The target is a DUF4304 domain-containing protein from Rhodobacterales.

Target sequence: MMVSLMINSFLDRFKKPHLSADRKTMELALKGQCIPVIRKQGFKGSFPNFYREDEGFVALVNFQFISSGGSFCVNLAYTNPERSNIHPQSNTAAKNIRIYSINLNDRCRMGSVNGEDPWFCFGKTNYGMFRSKPIPVKDIALKCSQLFLSEAENWWLEKKNI

Starting minibinder sequence: SLAEDLEEAYELVERGDYEALERKFKEVKRRYPDYIIHSDADNFEVYLPDGNDRFIFDFHKRGDRWYLTVYYDNADDDDDDDDQ

The predicted pose of the binder on its target:
Amino acid sequence: MMVSLMINSFLDRFKKPHLSADRKTMELALKGQCIPVIRKQGFKGSFPNFYREDEGFVALVNFQFISSGGSFCVNLAYTNPERSNIHPQSNTAAKNIRIYSINLNDRCRMGSVNGEDPWFCFGKTNYGMFRSKPIPVKDIALKCSQLFLSEAENWWLEKKNI
Amino acid sequence: SLAEDLEEAYELVERGDYEALERKFKEVKRRYPDYIIHSDADNFEVYLPDGNDRFIFDFHKRGDRWYLTVYYDNADDDDDDDDQ
């Protein structure tokens, strides 16, 4: 009983994450400037999870914000028509597949292809554990849309042709 | 329980005891073979279902520090697209 109450309290803090003003501003910039580009490429879904299915090949996009705030990355993944790289319990309709159901070898972080740091810093106080100068959210959203059209789409094209 | 071990792992992240954290990851992987766990040198990701609730604990290393991101989903809230 006491252990059960402690476990419920711990997990409950994650059911509705508390959004900082900085994170909300960053999400709005993404929704205004990056998400429309993603949707024009045929992706469906709602922030932070998007999918595109073409002849059984499913491309996945997930925006991952650090719980302590101040930065995010964009996770990319795929699964093939054979669904050979997805956990069997998660082998479902494309709209319900989530990035974390895909083997790590079949994921990448947008912006990391050439060994670059995939994390975008927008920090509320500009003082996170990884101290880098925050970039204006509009510039981050533009960069994300540019990387999506070039790096992300190329990555899926390469995976689709294996 | 897995939830209790994950709470302990989170406490190790908060106090920066990464040697103990990496030992905890090995312990969790050994103790819970029936749970979905994805791991490599910089990632330890645990899928924790709890009824209709789905929690993903994504411990990730960035530089010389570990961080935690927790995803939450409810199976009944898997609504469709905004762009139908």

All structures and binding changes here are predicted by a model, not measured in the lab.

What happens with E45D, which shortens an acidic side chain on the binder's second strand?

Result: Predicted binding is greatly reduced. E45 lies against target Y100 and forms a salt bridge with target R107, whereas the variant cannot be placed confidently. The charge is the same, so the extra reach of glutamate probably matters. The starting design remains the running best.

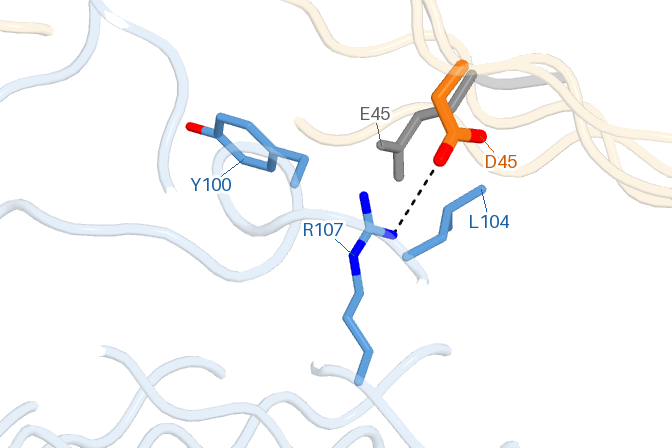
E45D near target Y100, L104 and R107, with the old side chain gray, the new one orange and target residues blue. Each close-up shows one of several predicted models, with close polar atoms joined by dashes; the description keeps to bonds found in a majority of the models.

How does D73M, on the fourth strand, fare?

Result: The variant is a far poorer predicted binder and is dropped. D73 makes a salt bridge with target R98 and a hydrogen bond to target Y100. Methionine has no carboxylate to offer them, which may be why no reliable binding mode emerges.

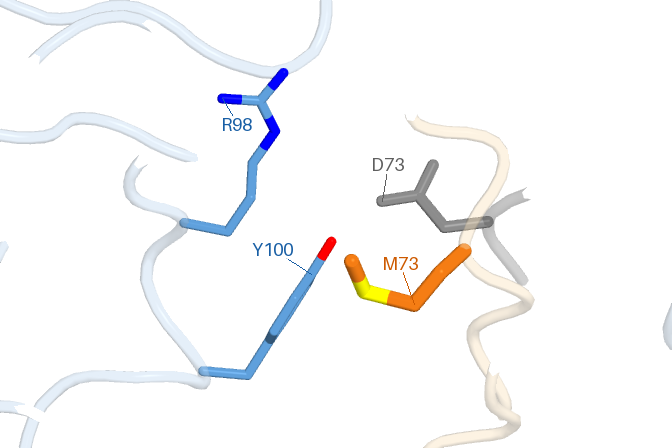
D73M beside target R98 and Y100.

What does F57D do on the third strand?

Result: By the model, the design is much less likely to bind, so F57 stays. Its ring rests on target F10, L11 and F14. With aspartate the binder's placement is uncertain, plausibly because burying a charge against these hydrophobic residues is costly.

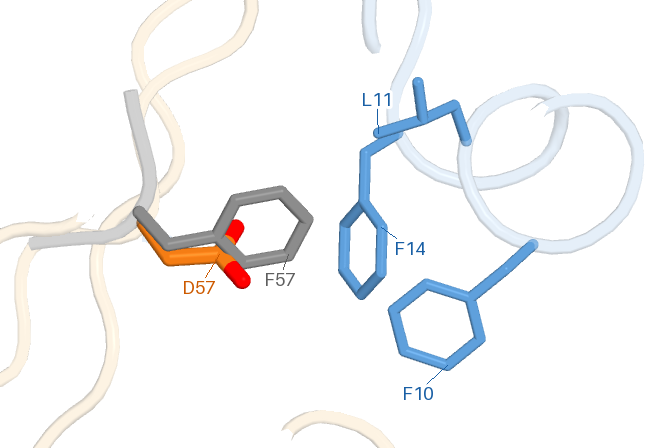
F57D with target F10, L11 and F14.

What about T69I, which exchanges one branched side chain for another on the fourth strand?

Result: This mutation is predicted to be very damaging and is not kept. T69 sits against target Q64, and with isoleucine the model loses confidence in the complex. A larger side chain lacking a hydroxyl may be a poor neighbour for that polar amide.

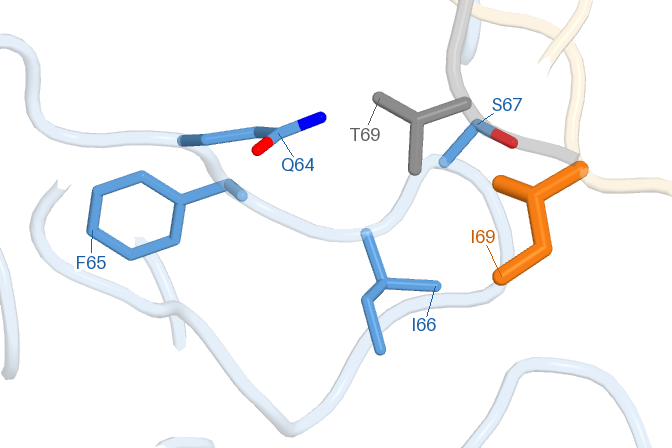
T69I alongside target Q64, F65, I66 and S67.

Suppose binder position 73 takes an aromatic residue, as in D73Y. What follows?

Result: The variant is far inferior by the score and is set aside. It has no dependable placement in which to trace aspartate's links to target R98 and Y100. Tyrosine can form hydrogen bonds, but a hydroxyl on a bulky, neutral ring seems no substitute for a compact carboxylate.

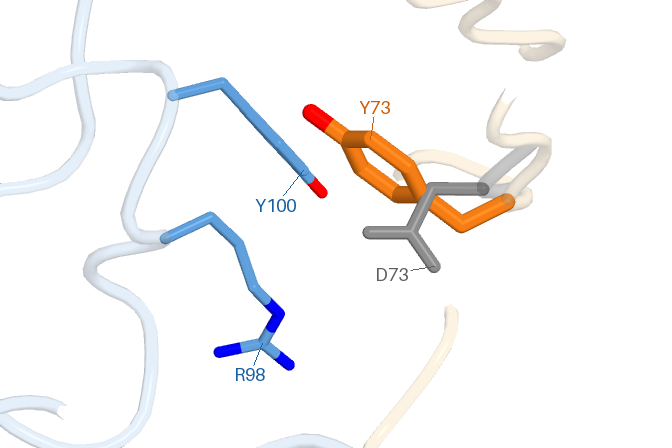
D73Y next to target R98 and Y100.

How does the third strand respond to F55M?

Result: Predicted binding is sharply reduced, and F55 is retained. The phenylalanine touches target L11, F14 and K15, while the variant's contacts cannot be assigned with confidence. Methionine is also hydrophobic, which suggests that the ring's breadth or rigidity counts here.

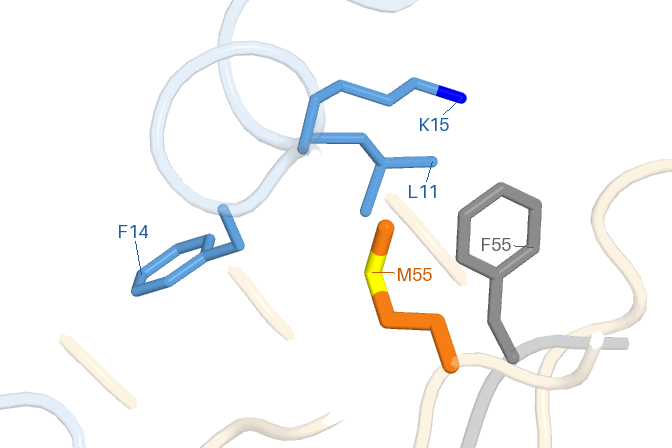
F55M with target L11, F14 and K15.

What is the effect of H38W on the first strand?

Result: The design becomes a poorer predicted binder, so H38 stays. The histidine hydrogen-bonds to the backbone of target Y100 and leans on target L104. Tryptophan leaves the docking uncertain, perhaps because its double ring cannot fit the same space.

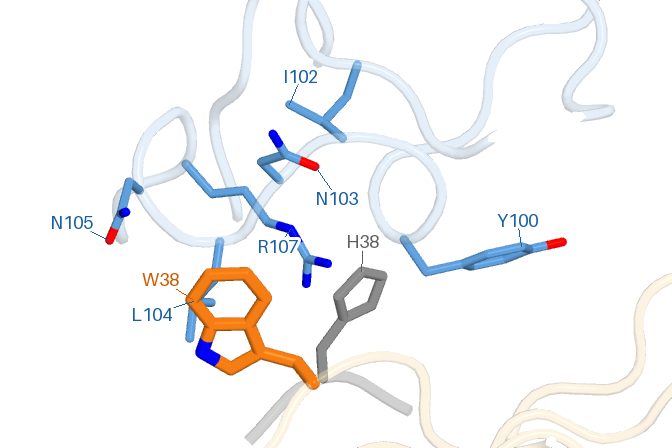
H38W among target Y100, L104, R107 and their neighbours.

What comes of I36T, in a binder loop?

Result: The mutation is predicted to be tolerated, with binding about unchanged, and is not carried forward. Threonine touches target H87 as isoleucine does. Binder H38 now also meets H87, and binder Y47 rests on target Y100 and hydrogen-bonds to its backbone. Meanwhile binder F57 leaves target F14, and the salt bridges from binder D53 to target K15 and binder D73 to target R98 disappear. Gains may offset losses, and neither bridge appears indispensable.

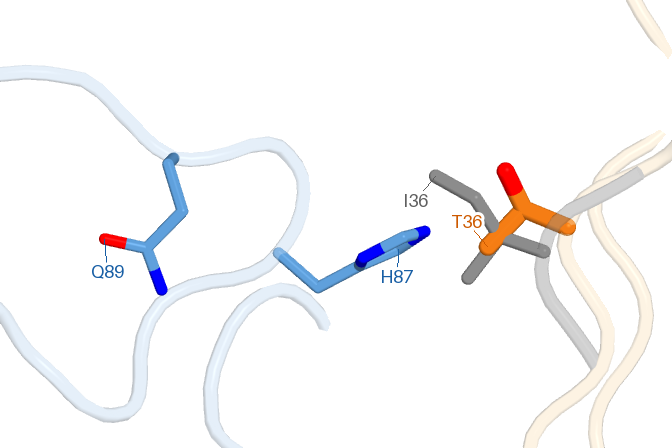
I36T near target H87 and Q89.

What if binder position 57 carries a positive charge, through F57R?

Result: This variant is much less likely to bind, by the model, and is discarded. No trustworthy complex replaces the one in which F57 covers target F10, L11 and F14. With both charges faring badly, the patch appears to need a nonpolar partner.

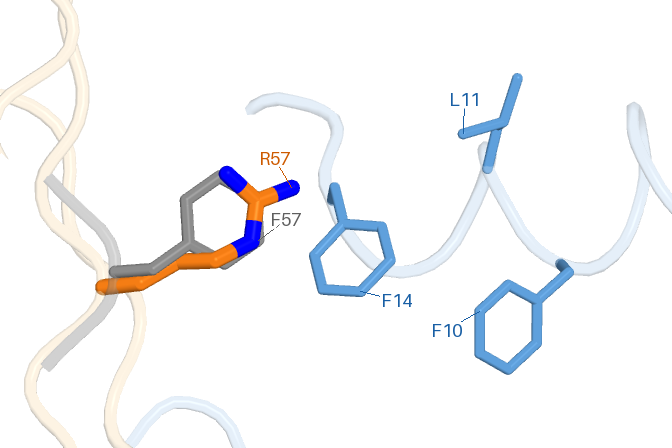
F57R beside target F10, L11 and F14.

Where does Y47H, on the second strand, take the design?

Result: Predicted binding is improved, and this variant becomes the running best. Y47 has no consistent target contact in the starting design, whereas H47 settles against target Y100. Binder H38 gains a hydrogen bond to target R107, and binder I36 moves from target H87 to P88. Binder D50 takes over from D53 in the salt bridge with target K15, while binder F57 loses touch with target F14. The smaller ring may fit more easily beside Y100, though the surrounding adjustments could contribute too.

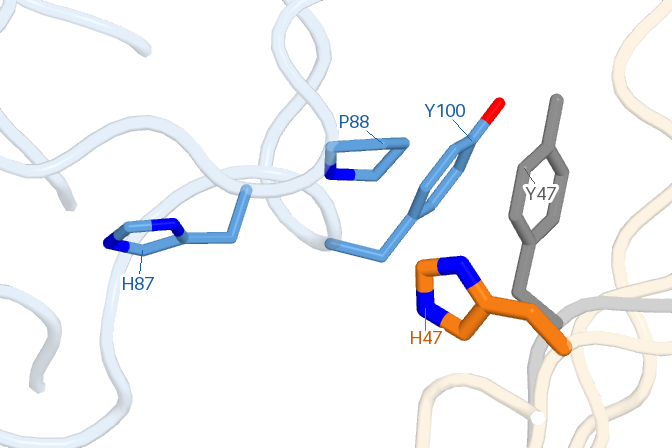
Y47H with target H87, P88 and Y100.

With Y47H in place, how does T69I behave?

Result: It is far inferior to the running best by the score. In this background T69 both touches and hydrogen-bonds to target Q64. Isoleucine's side chain cannot make that bond, a likely reason that the binder again lacks a reliable placement.

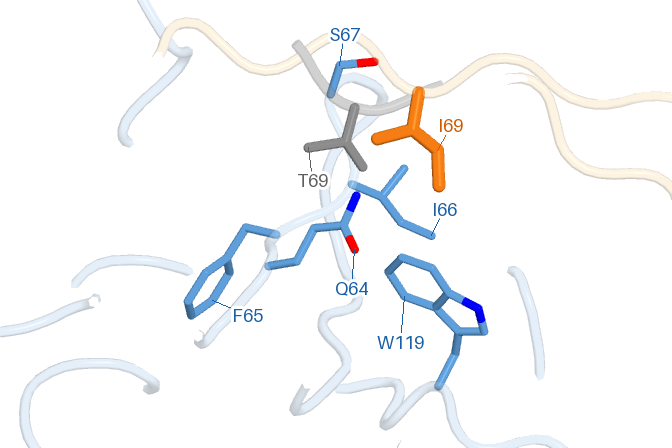
T69I near target Q64, F65, I66, S67 and W119.

And what of T69H, which puts a polar ring at that position?

Result: Predicted binding is heavily reduced, so threonine stays. The model cannot say with confidence where the variant sits, or whether anything replaces the hydrogen bond to target Q64. Polarity alone seems insufficient, and the site probably needs threonine's small size and hydroxyl geometry.

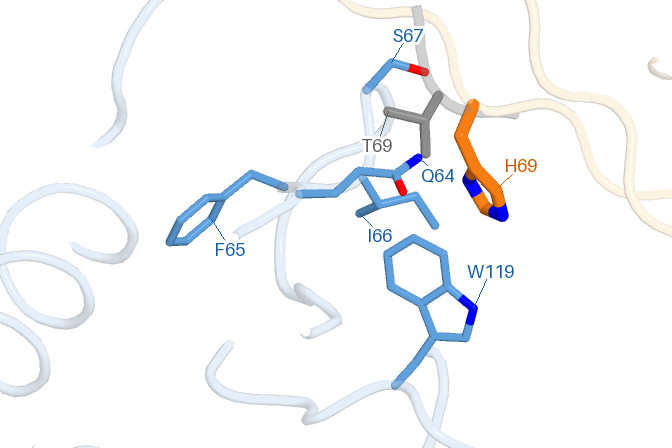
T69H near target Q64, F65, I66, S67 and W119.

What does D73F do to the running best?

Result: It gives a much poorer predicted binder and is not adopted. D73 lies against target Y100 and hydrogen-bonds to it, but F73 rests on target R98 instead. The binder shifts, and its H38 loses the hydrogen bond to target R107. Removing a polar anchor on Y100 may unsettle the wider interface.

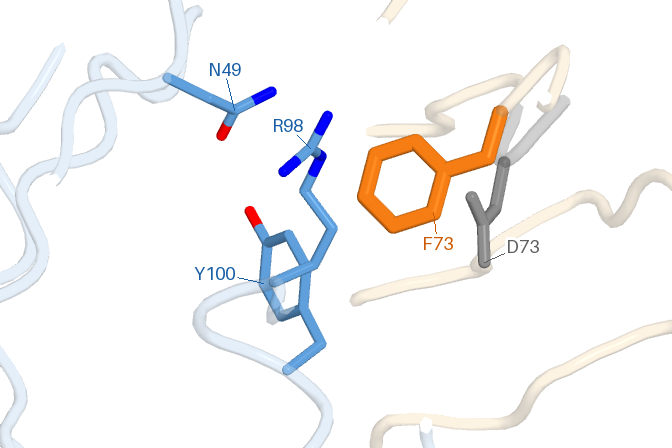
D73F with target N49, R98 and Y100.

How does D50Q, which removes a charge from the second strand, turn out?

Result: The mutation is predicted to be advantageous, making Y47H+D50Q the running best. The salt bridge from D50 to target K15 goes, and Q50 only grazes target N8 and L11, which hardly explains the gain. Elsewhere, the backbone of binder L68 picks up a hydrogen bond to target S67, and binder T69 gains one to the backbone of target F65. The benefit may come from better seating of the fourth strand.

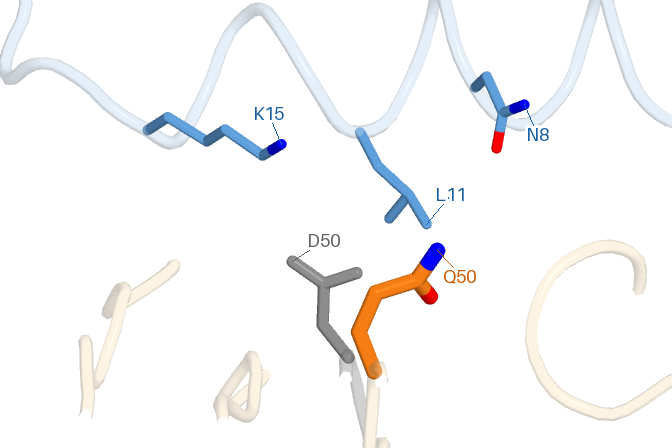
D50Q beside target N8, L11 and K15.

What happens when I36P puts proline into the binder loop?

Result: By the model, binding becomes far less likely, and I36 is kept. Isoleucine contacts target H87 and P88, while proline holds no lasting contact. A new salt bridge from binder D58 to target R109 does not compensate. Since threonine is tolerated in the starting design, the trouble may be the lost contact or proline's constraint on the backbone.

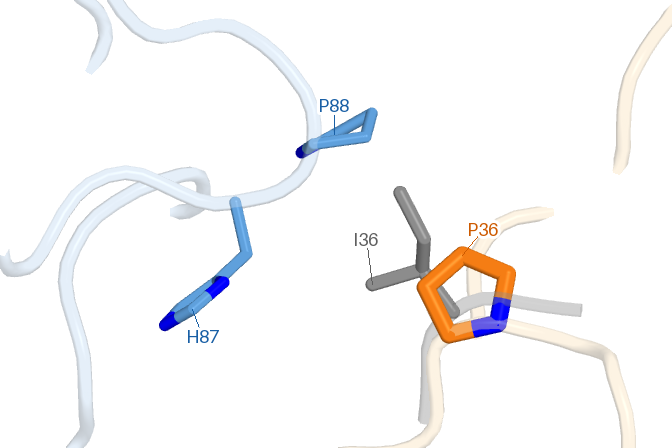
I36P next to target H87 and P88.

What follows from H60F, a change of ring on the third strand?

Result: Predicted binding is strongly reduced, so H60 remains. Both rings nestle against target I66 and W119, but only histidine hydrogen-bonds to target R131. That polar link is the likeliest source of the difference.

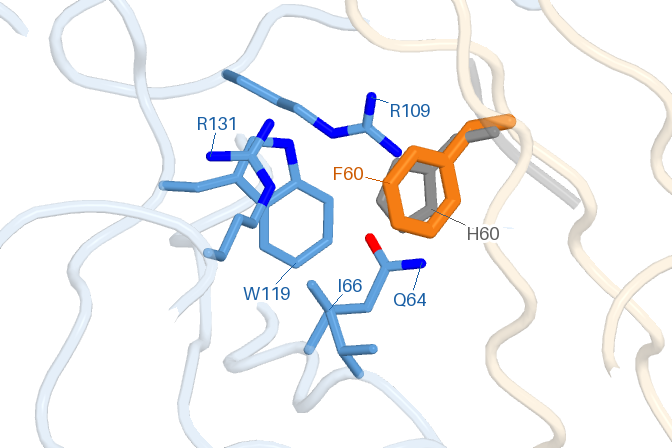
H60F among target Q64, I66, R109, W119 and R131.

How does D73Y fare on top of Y47H+D50Q?

Result: It is predicted to be highly damaging, and aspartate stays. Y73 leans on target R98 in place of D73's contact and hydrogen bond with target Y100. Binder H47 also loses its packing and its hydrogen bond to Y100, and binder H38 loses its bond to target R107. Binder Q50 now meets target L11, and binder D53 and D58 form salt bridges with target K15 and R109, respectively. These gains apparently cannot replace the network around Y100.

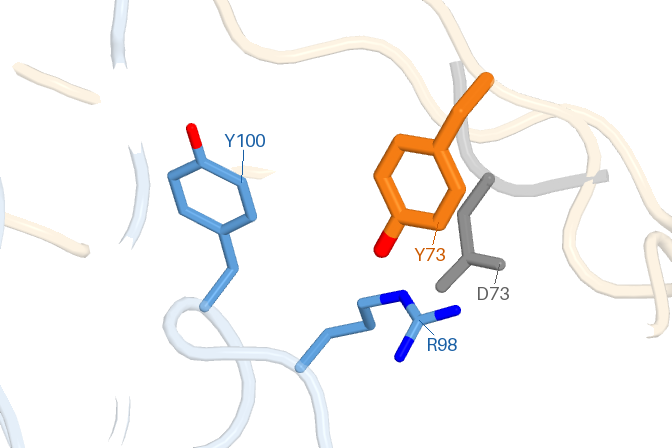
D73Y with target R98 and Y100.

What does F55L, an aliphatic replacement on the third strand, bring?

Result: The variant is a far poorer predicted binder and is not kept. Leucine still reaches target L11 and F14 but misses K15, and binder H60 loses contact with target I66. As with methionine, hydrophobicity without the broad ring seems inadequate.

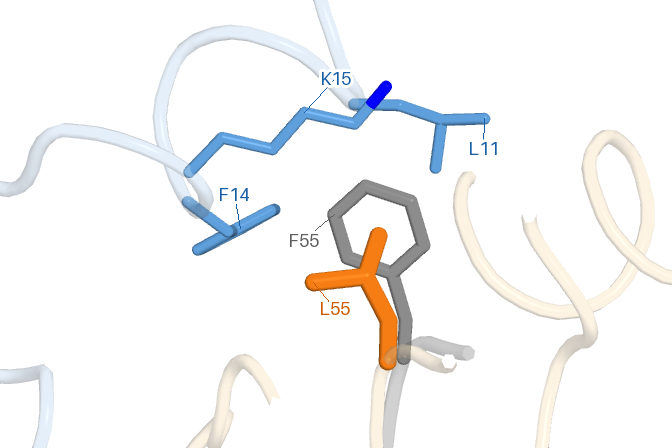
F55L beside target L11, F14 and K15.

The best design overall is Y47H+D50Q, a far better predicted binder than the starting design, with a confidently modelled interface.

Final sequence: SLAEDLEEAYELVERGDYEALERKFKEVKRRYPDYIIHSDADNFEVHLPQGNDRFIFDFHKRGDRWYLTVYYDNADDDDDDDDQ

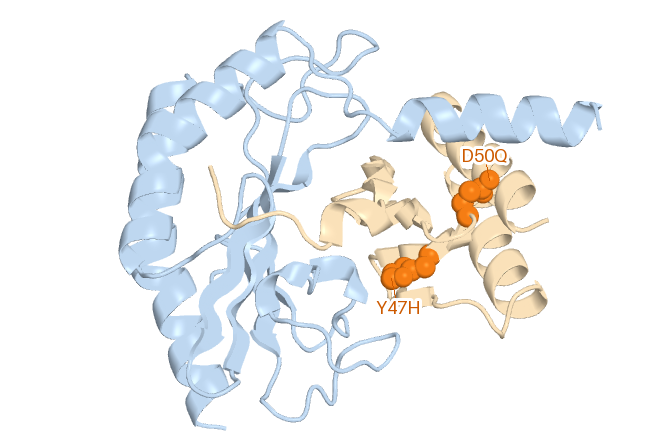
The whole final complex, with the target pale blue, the binder pale orange and the side chains from Y47H+D50Q as orange spheres.

What, then, does this target want from a binder? Over target F10, L11 and F14, the predictions favor phenylalanine at binder positions 55 and 57. Around target Y100 and R107 they favor a closely fitted polar group on the binder: histidines at 38 and 47, the longer acid glutamate at 45, and aspartate at 73, whose hydrogen bond to Y100 seems to matter more than its salt bridge.

Along target Q64 to S67, the predictions favor a fourth strand held by backbone hydrogen bonds and the small hydroxyl-bearing side chain of binder T69. Nearby, binder position 60 is best served by histidine, which combines packing with a hydrogen bond to target R131. Glutamine is preferred to aspartate at binder position 50, and position 36 accepts isoleucine or threonine against target H87.

The binder changes to avoid, by these predictions, are a charge at 57, methionine or leucine at 55, a shorter acid at 45, bulkier residues at 38, 69 and 73, phenylalanine at 60, and proline at 36. An added salt bridge is no guarantee of better predicted binding, which appears to depend more on side-chain fit and well-placed hydrogen bonds.